# Changing a minibinder against a bacterial 5'-nucleotidase

The target, a bacterial 5'-nucleotidase: MAEDMERLQSILFDLDGTLTDPKEGITKSVEYALGKFNIAVEHPDLLLPYIGPPLYDSFMEIQGFTAERSAQAVEFYRERYSTLGMFENAVIPGIPELLEELQGRGFDLYVATSKPTVFAEEIIRHYGLDQYFRHVAGSNLDGTRSKKKEVIQHVLDEHQIAAGTAVMIGDREHDIIGARACGVASVGVLIGYGSREELQSAGADYIARNVKDIGDIILHIHEGIVDAQRNR

The starting design, a 76-residue minibinder: MKRPETEREREIIERAERVIREWEEDDNPDPQAIRSQKVILQALEVMIARGVDFTDEQLDQFEDFFAAAEEKRRRR

Modelled complex:
Amino acid sequence: MAEDMERLQSILFDLDGTLTDPKEGITKSVEYALGKFNIAVEHPDLLLPYIGPPLYDSFMEIQGFTAERSAQAVEFYRERYSTLGMFENAVIPGIPELLEELQGRGFDLYVATSKPTVFAEEIIRHYGLDQYFRHVAGSNLDGTRSKKKEVIQHVLDEHQIAAGTAVMIGDREHDIIGARACGVASVGVLIGYGSREELQSAGADYIARNVKDIGDIILHIHEGIVDAQRNR
Amino acid sequence: MKRPETEREREIIERAERVIREWEEDDNPDPQAIRSQKVILQALEVMIARGVDFTDEQLDQFEDFFAAAEEKRRRR
């Protein structure tokens, strides 16, 4: 009987810009790294595009750095990030209540982030969110598994999750593109650092305007799958 | 938090320190490799000082990072 119905069961969340607001820590640590290359930043808001994607890729794409220089920049970034930056952070208002509600409804919750797993796990623990997540998955410290699709696929494989029973919640285009590459539905959120245009252009299946919308959309997807199966 | 280091944490720190020293003493040191190892060692030490209770899998990630740097030096 249970094997005859597929339903939404697994909710994967990005960390930065979805669960937490890391603006201070990330932008200050990027500014520190750019300073090592004598690149001054006029406004911290110019560094907002760094929030979400792998830093290695962002240094190449935004600054035009070579692969070698990008790797150096990541190491400089980590000098400040690993000591100050990761704790210059905040839980986005409403997230703990959302996670508690989803867990109480029986969903399995996961983190899927480009951030190294050990940093992501400590952030989640530090802000009291670890109790909600079955797995906090990120990249390796050496930078492997940093593409969102690789992290999402890793979660699916480790927990034997069918892609059709999962949804990815994220604020940047890489969350949407990564989810699609894994066959996972996507919810783009406007509570972080990606624009509606960015998320729509990436092909987000849904757009959430706020934390309440995230919950409403998850329940809508869950009910829609169940209803479609019954009406066959 | 100022809990004492576990035996495994101490072993990983000692390995990291050895890897860094070997890079520093190399006839052709790689400053980026040295910085990378020092940064991750510092991250581990900060987390211990903050009272993180690491799982074996978390400690594996630190240990693998330092082991890879050791192998990279030997291969060049």
């Amino acid at each position: 009987m249970a094997e005859d119905m597929e339903r939404l069961q697994s909710i994967l969340f990005d960390l930065d810009g979805t669960l937490t607001d890391p603006k201070e820590g990330i932008t200050k640590s990027v500014e520190y790294a750019l300073g090592k290359f004598n690149i001054a930043v006029e406004h911290p808001d110019l560094l907002l595009p760094y929030i979400g994607p792998p830093l290695y890729d962002s240094f190449m794409e935004i600054q035009g750095f070579t692969a070698e220089r990008s790797a150096q920049a990541v190491e400089f970034y980590r000098e400040r990030y690993s000591t100050l930056g990761m704790f210059e952070n905040a839980v986005i208002p409403g997230i703990p209540e959302l996670l508690e509600e989803l867990q109480g409804r029986g969903f399995d919750l996961y983190v899927a982030t480009s951030k190294p797993t050990v940093f992501a796990e400590e952030i989640i623990r530090h802000y009291g969110l670890d109790q909600y997540f079955r797995h906090v998955a990120g990249s390796n410290l050496d930078g492997t598994r940093s593409k969102k699709k690789e992290v999402i696929q890793h979660v699916l494989d480790e927990h034997q999750i069918a892609a059709g029973t999962a949804v990815m919640i994220g604020d940047r285009e890489h969350d949407i593109i990564g989810a699609r590459a894994c066959g996972v539905a996507s919810v783009g959120v406007l509570i972080g650092y990606g624009s509606r245009e960015e998320l729509q252009s990436a092909g987000a299946d849904y757009i959430a305007r706020n934390v309440k919308d995230i919950g409403d959309i998850i329940l809508h997807i869950h009910e829609g799958i169940v209803d479609a199966q019954r009406n066959r | 938090m100022k809990r004492p280091e576990t035996e495994r944490e101490r072993e990983i720190i000692e390995r990291a320190e050895r890897v860094i020293r070997e890079w520093e003493e190399d006839d052709n040191p790689d400053p980026q490799a040295i910085r990378s190892q020092k940064v991750i060692l510092q991250a581990l030490e900060v987390m211990i000082a903050r009272g993180v209770d690491f799982t074996d899998e978390q400690l594996d990630q630190f240990e693998d990072f330092f082991a890879a740097a050791e192998e990279k030096r030997r291969r060049r």

The site was mostly helical. One target stretch, from Ala71 to Phe87, presented the charged residues Glu75, Arg78 and Glu79, followed by Thr83 and Met86. Beside it, Val118, Phe119 and the loop residue Leu141 formed a hydrophobic patch, with Glu121 and Glu122 nearby. The binder laid its second helix along the first stretch and onto the patch, while its third helix met Val118, Glu121 and the Leu141 loop.

Nothing here was measured: all structures and outcomes are computational predictions. Each mutant was built on the running best, initially the starting design, and compared with it.

## Arg35Trp + Val52Tyr

Arg35Trp + Val52Tyr scored below the starting design. The binder's Arg35 had rested against target Glu75 and Phe76 and formed a salt bridge with Glu79, while Val52, in a loop, touched target Glu122. The mutant could not be placed reliably, so its contacts are unknown. Tryptophan cannot replace a salt bridge, which is one plausible cost, but the bulkier tyrosine may also have contributed.

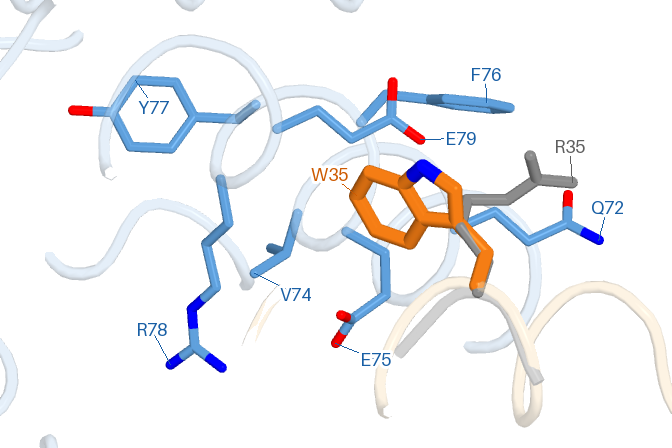
Arg35Trp overlaid on the earlier pose near target Glu75, Phe76 and Glu79, with the old side chain gray, the new one orange and target residues blue. In every panel, a dashed line is a polar contact in that particular model; only those that persist from model to model count as bonds in the text.

## Gln32Leu + Met47Arg

Predicted affinity fell with Gln32Leu + Met47Arg. On the binder's second helix, Gln32 had touched target Ala71, and Met47 had lain against target Met86 and Phe119. No trustworthy pose emerged. Putting a charge against those nonpolar side chains could be costly, although the two changes were not separated.

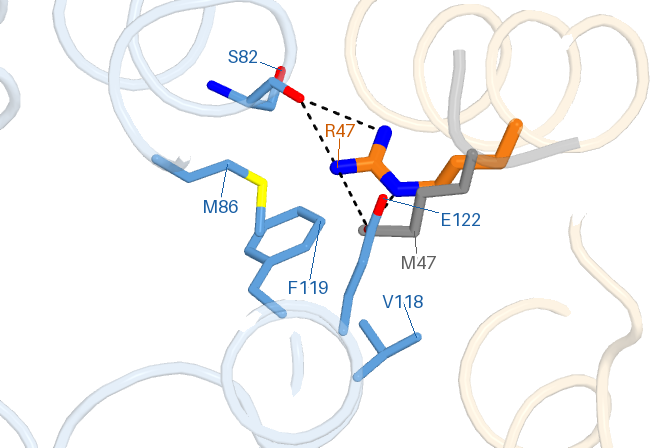
Met47Arg beside target Met86, Val118, Phe119 and Glu122.

## Gln32Asn + Met47Phe

Gln32Asn + Met47Phe was predicted to be tolerated, scoring about level with the starting design, which was kept. Asn32 touched target Gln72 instead of Ala71. Phe47 preserved the methionine's contacts with target Met86 and Phe119 and also reached Glu122. The binder's Arg50 gained a salt bridge to Glu122 and a hydrogen bond to target His126, while Val52 lost touch with Glu122. An aromatic ring evidently could fit at 47, but the rearrangement brought no net gain.

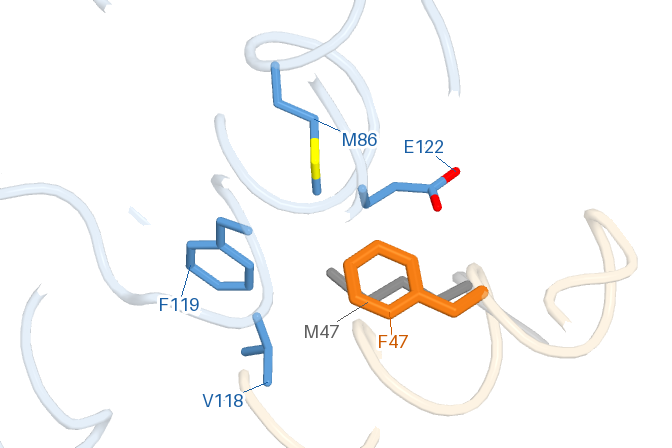
Met47Phe among target Met86, Val118, Phe119 and Glu122.

## Ala43Ser + Met47Leu

The Ala43Ser + Met47Leu mutant was expected to be a weaker binder, and its position on the target was uncertain. Both original side chains had touched target Phe119 from successive turns of the second helix. Serine would bring a hydroxyl to that ring, and leucine, though nonpolar, is shorter and branched where methionine is flexible. Either might have spoiled the fit.

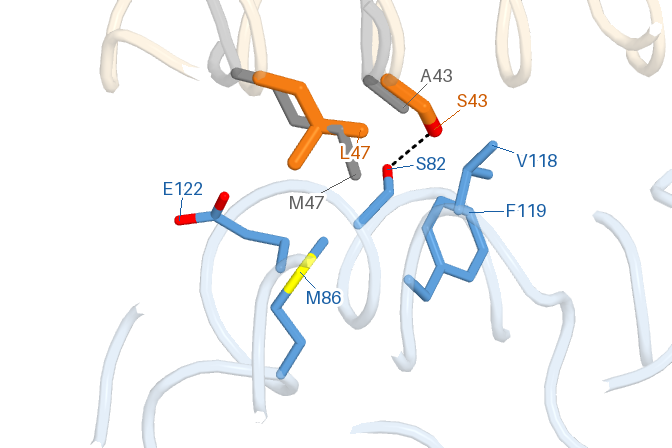
Ala43Ser and Met47Leu near target Ser82, Met86 and Phe119.

## Val39Thr + Ala43Pro

Val39Thr + Ala43Pro was computed to be unfavorable. The binder's Val39 had leaned on target Arg78 and Glu79, one turn from the contact between Ala43 and target Phe119. Without a dependable pose, the explanation rests on general chemistry: proline tends to disrupt the middle of a helix, and threonine swaps one of valine's methyl groups for a hydroxyl.

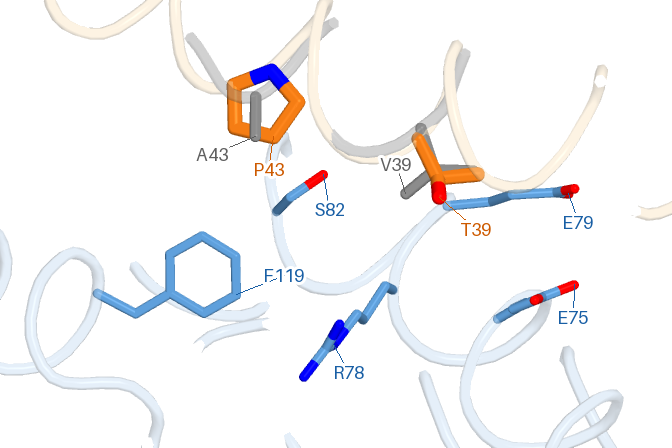
Val39Thr and Ala43Pro near target Arg78, Glu79 and Phe119.

## Gln42His + Ala43Ser

With Gln42His + Ala43Ser, predicted affinity dropped and the binding mode was left unresolved. The binder's Gln42 had been in contact with target Thr83. Both mutants carrying Ser43 had now scored lower, consistent with a preference for a nonpolar group beside target Phe119, though each included another change.

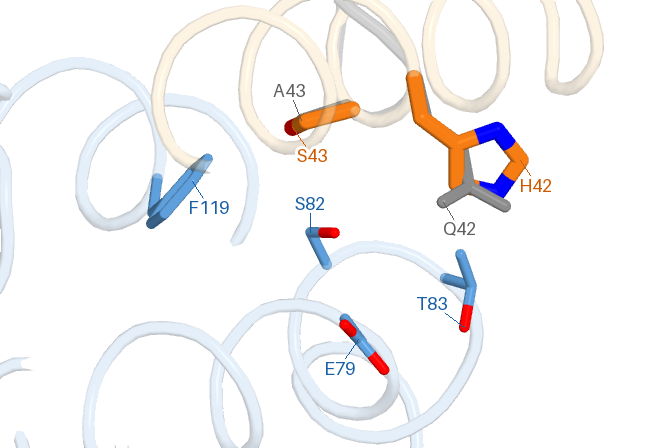
Gln42His and Ala43Ser near target Glu79, Ser82, Thr83 and Phe119.

## Gln32Leu + Ile40Trp

Gln32Leu + Ile40Trp scored far above the starting design and became the running best. Ile40, on the second helix, had reached only target Leu141. Trp40 spread across target Arg78, Pro116, Val118, Phe119 and Leu141, and made a hydrogen bond to the Leu141 backbone. An indole suits such a place, offering a broad nonpolar face with an NH donor on its edge.

Leu32 kept the contact with target Ala71 and added Gln72, and the binder's Gln42 gained hydrogen bonds to target Ser82 and the Glu79 backbone. The contacts suggest that tryptophan was the larger contributor, but it was not tested alone.

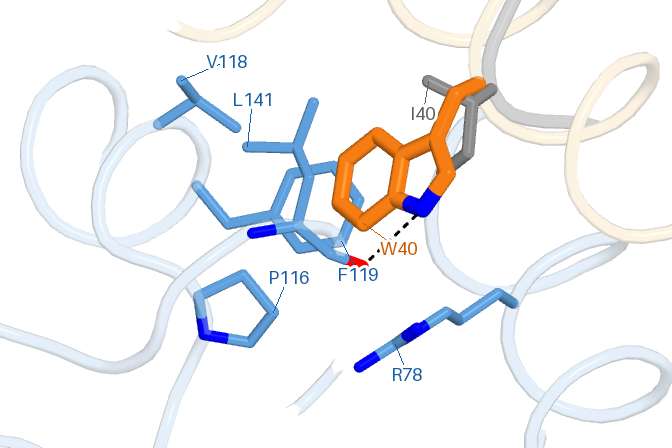
Ile40Trp among target Arg78, Pro116, Val118, Phe119 and Leu141.

## Gln58Met + Glu71Ala

Predicted affinity rose with Gln58Met + Glu71Ala, and this mutant took over as the running best, carrying Leu32 and Trp40 with it. On the third helix, Gln58 had hydrogen-bonded to target Glu121. Met58 gave up that bond but stayed against Glu121 and reached target Val118, plausibly extending the nonpolar cover of the patch.

In the binder's loop, the Asp53 backbone gained a hydrogen bond to target Arg125, which Thr55 now also touched. Met47 traded target Phe119 for Glu122. The binder's residue 71 had no lasting contact as either glutamate or alanine, though an indirect effect, such as a steadier helix, cannot be excluded.

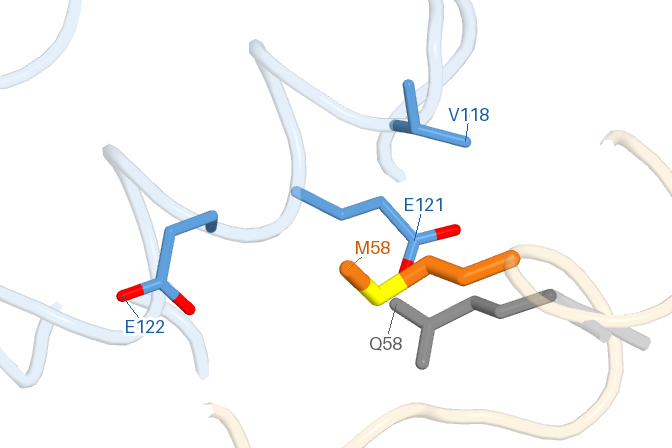
Gln58Met beside target Val118, Glu121 and Glu122.

## Glu5Met + Trp40Asn

Glu5Met + Trp40Asn was predicted to be severely damaging. Binder position 5 stayed out of the interface before and after. Asn40 only grazed target Arg78 and Leu141, giving up the tryptophan's broad coverage and its backbone hydrogen bond. The loop contacts with target Arg125 disappeared, and the binder's Gln61 shifted a hydrogen bond from the backbone of target Leu141 to that of Ser139. Loss of the large ring was the likeliest cause.

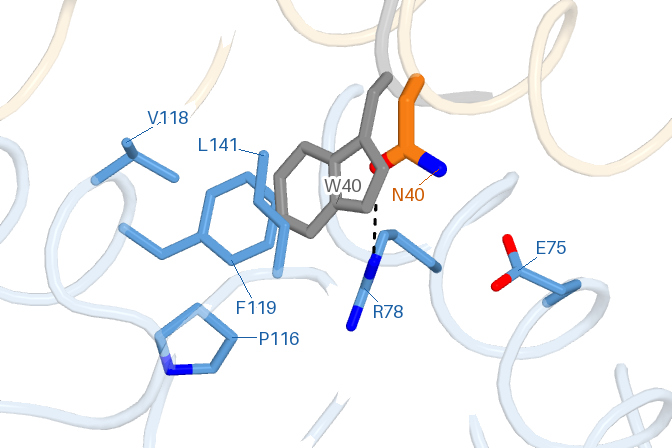
Trp40Asn near target Arg78, Pro116, Val118, Phe119 and Leu141.

## Trp40Asn + Phe54Leu

Trp40Asn + Phe54Leu scored far below the running best, and the model could not settle on a complex. Phe54, in the binder's loop, had made no persistent contact with the target, although it might have supported the fold. The small, polar asparagine probably again left the patch around target Phe119 poorly covered.

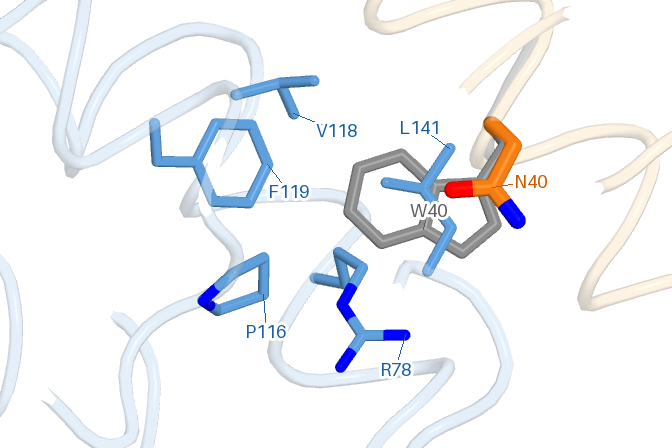
Trp40Asn superimposed on the earlier pose, with target Arg78, Pro116, Val118, Phe119 and Leu141.

## Glu17Arg + Arg35Lys

Predicted affinity held about steady with Glu17Arg + Arg35Lys, and neither change was adopted. Position 17, on the binder's first helix, did not engage the target with either charge. Lys35 reproduced the arginine's contacts with target Glu75 and Phe76 and its salt bridge to Glu79, while both Lys35 and Val39 now also rested against Glu79. A positive charge on a long stalk seemed sufficient here.

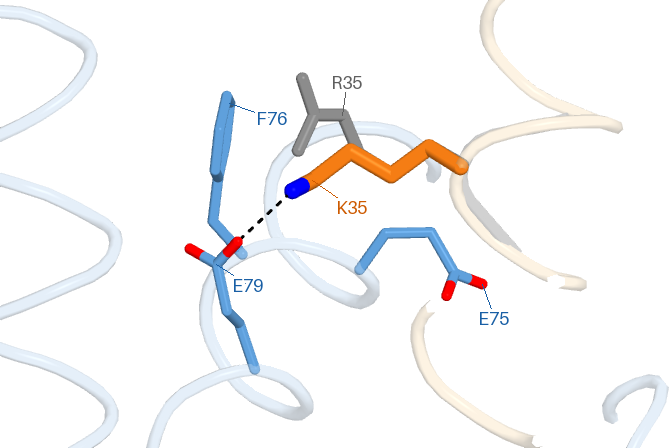
Arg35Lys beside target Glu75, Phe76 and Glu79.

## Arg35Lys + Val46Ala

Arg35Lys + Val46Ala was likewise computed to be neutral, leaving the running best in place. Lysine again held the salt bridge to target Glu79. Ala46 only brushed target Thr83, which the valine had touched firmly. The binder's Met47 regained target Phe119, and Thr55 lost target Arg125. The valine's contact appeared to be worth little, unless the other shifts compensated for it.

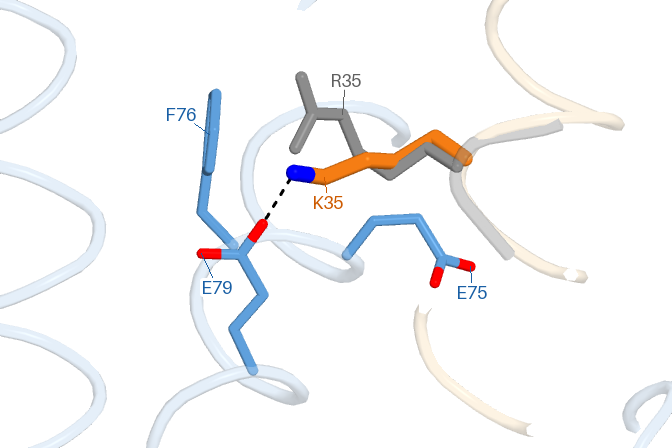
Arg35Lys with target Glu75, Phe76 and Glu79.

## Val52Ile + Phe65Leu

The Val52Ile + Phe65Leu mutant was expected to be a much weaker binder and had no convincing placement. Val52 had touched target Glu122, and Phe65, on the third helix, had covered target Leu141 and Asp142. Both changes preserved hydrophobicity, so shape may have mattered: leucine lacks the ring's reach and flat face, and isoleucine might have crowded the binder's loop.

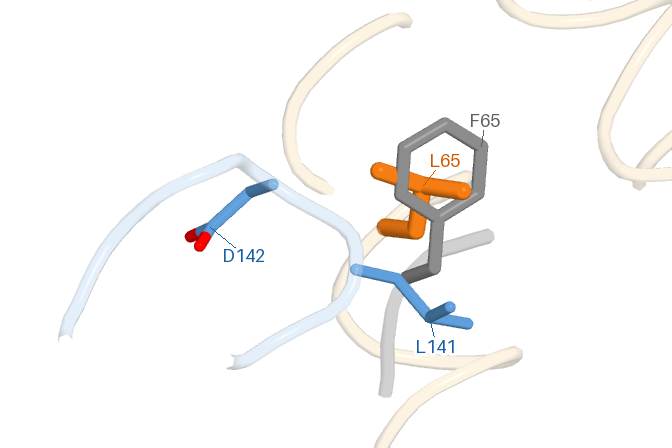
Phe65Leu next to target Leu141 and Asp142.

## Gln61His + Phe62Val

Predicted affinity fell sharply with Gln61His + Phe62Val. In the running best, Gln61 lay against target Thr117, Val118, Asn140 and Leu141, with hydrogen bonds to Asn140 and the Leu141 backbone. Its neighbor Phe62 spanned Val118 and Leu141. The mutant's pose was too uncertain to interpret, but histidine may not reproduce the amide's bonding geometry, and valine is both smaller than phenylalanine and less suited to a helix.

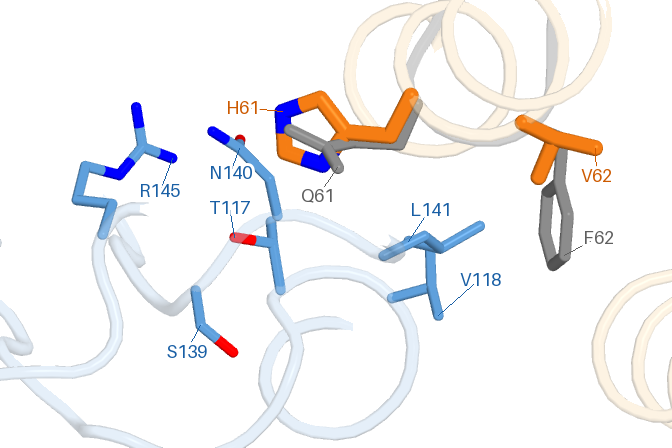
Gln61His and Phe62Val laid onto the earlier pose near target Thr117, Val118, Asn140 and Leu141.

## Leu32Thr + Gln61Phe

Leu32Thr + Gln61Phe was computed to be strongly unfavorable, with no credible docking arrangement. Threonine would offer less nonpolar surface to target Ala71 and Gln72, and a phenylalanine side chain cannot make Gln61's hydrogen bonds to the target loop. Both mutants with a ring at 61 fared badly, which suggests that the slim, flexible amide mattered, although neither isolated it.

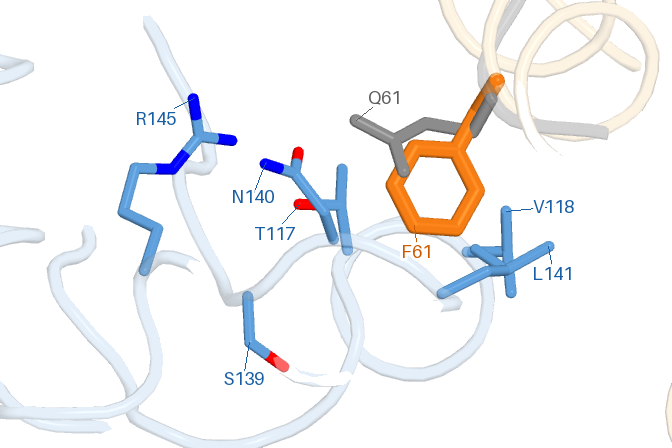
Gln61Phe overlaid on the earlier pose near target Thr117, Val118, Asn140 and Leu141.

## Met47Gln + Phe62Leu

A steep drop in predicted affinity followed Met47Gln + Phe62Leu, and the complex could not be modelled with confidence. Met47 had been lying against target Met86 and Glu122, and Phe62 against target Val118 and Leu141. Making the first polar and the second smaller could have loosened the nonpolar contacts of both interface helices at once.

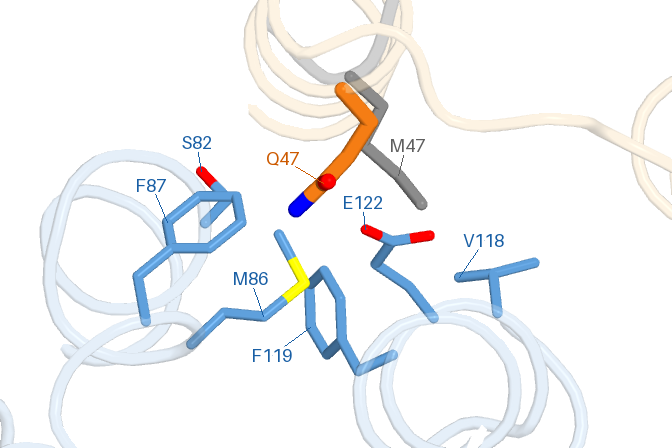
Met47Gln superimposed on the earlier pose near target Met86, Phe119 and Glu122.

## Trp40Asn + Met47Phe

Trp40Asn + Met47Phe scored well below the running best, a large loss. Asn40 made a hydrogen bond to target Arg78 but abandoned the hydrophobic patch. Phe47 kept target Met86 and Glu122 and added Val118 and Phe119. The binder's Gln61 gained hydrogen bonds to target Thr117 and the backbones of Val118 and Ser139, while Ser36 lost its bond to target Glu75 and the loop lost target Arg125. Since Phe47 had been tolerated earlier, the result pointed to the missing tryptophan, which the new contacts apparently could not replace.

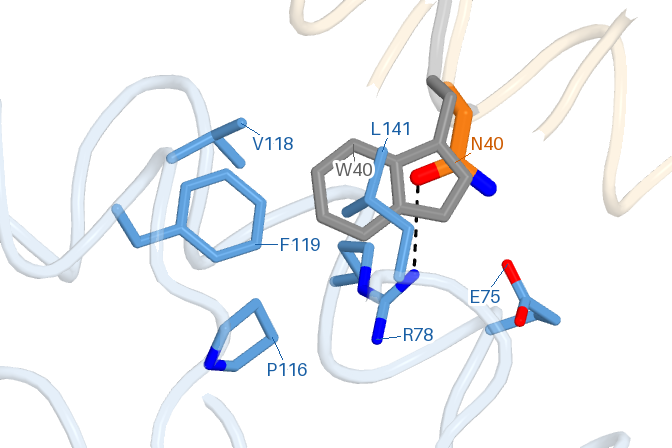
Trp40Asn with target Arg78, Pro116, Val118, Phe119 and Leu141.

## Trp40Ile + Gln42Lys

Trp40Ile + Gln42Lys was predicted to be highly damaging. Back at position 40, isoleucine reached only target Leu141, just as it had originally. Lys42 failed to maintain any contact, whereas the glutamine had touched target Thr83. The lysine may share responsibility, but the result suggests that position 40 needed size as well as hydrophobicity.

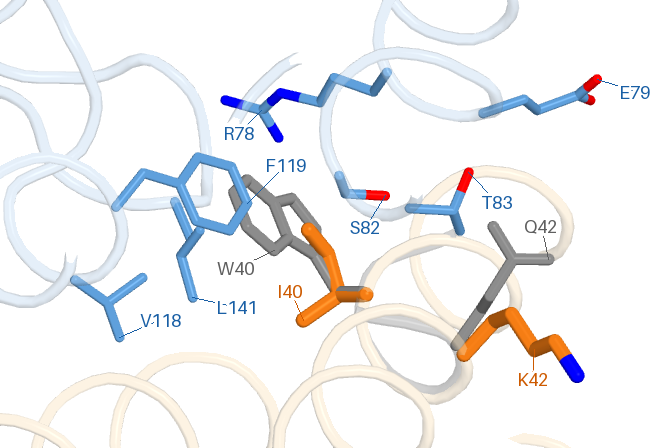
Trp40Ile and Gln42Lys near target Arg78, Thr83, Phe119 and Leu141.

## The best design

The best design overall was Gln32Leu + Ile40Trp + Gln58Met + Glu71Ala. It scored far above the starting design, and its interface was predicted with confidence.

Its sequence: MKRPETEREREIIERAERVIREWEEDDNPDPLAIRSQKVWLQALEVMIARGVDFTDEMLDQFEDFFAAAEAKRRRR

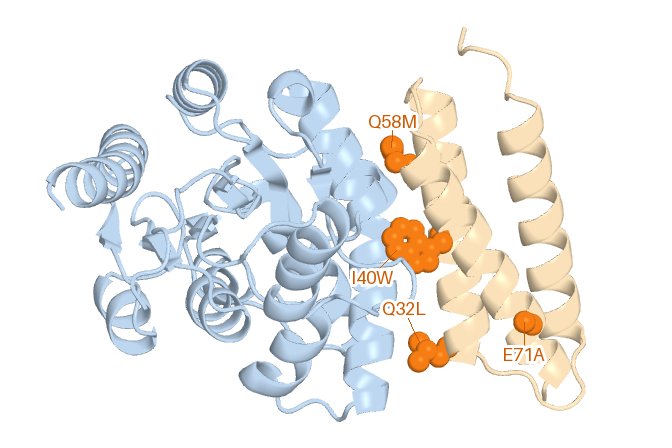
The whole final complex, with the target pale blue, the binder pale orange and the side chains that differ from the start as orange spheres.

## What this target wants from a binder

The predictions favor broad nonpolar coverage of target Val118, Phe119 and Leu141. The best-supported choice is tryptophan at binder position 40, which spanned this patch and hydrogen-bonded to the Leu141 backbone. Around it, they favor phenylalanines at 62 and 65, methionine at 58, and methionine or phenylalanine at 47 against target Met86. These preferences are inferences, because every mutant carried two changes.

Among the polar contacts, the predictions favor glutamine at 61, bonding to target Asn140 and the Leu141 backbone, and arginine or lysine at 35, paired with target Glu79. At the edge of the site, leucine at 32 accompanied the largest predicted gain, while position 46 tolerated a smaller side chain.

The changes to avoid, on this computed evidence, are smaller side chains at 40, 62 or 65, rings at 61, polar or charged residues at 47, serine or proline at 43, and loss of the positive charge at 35.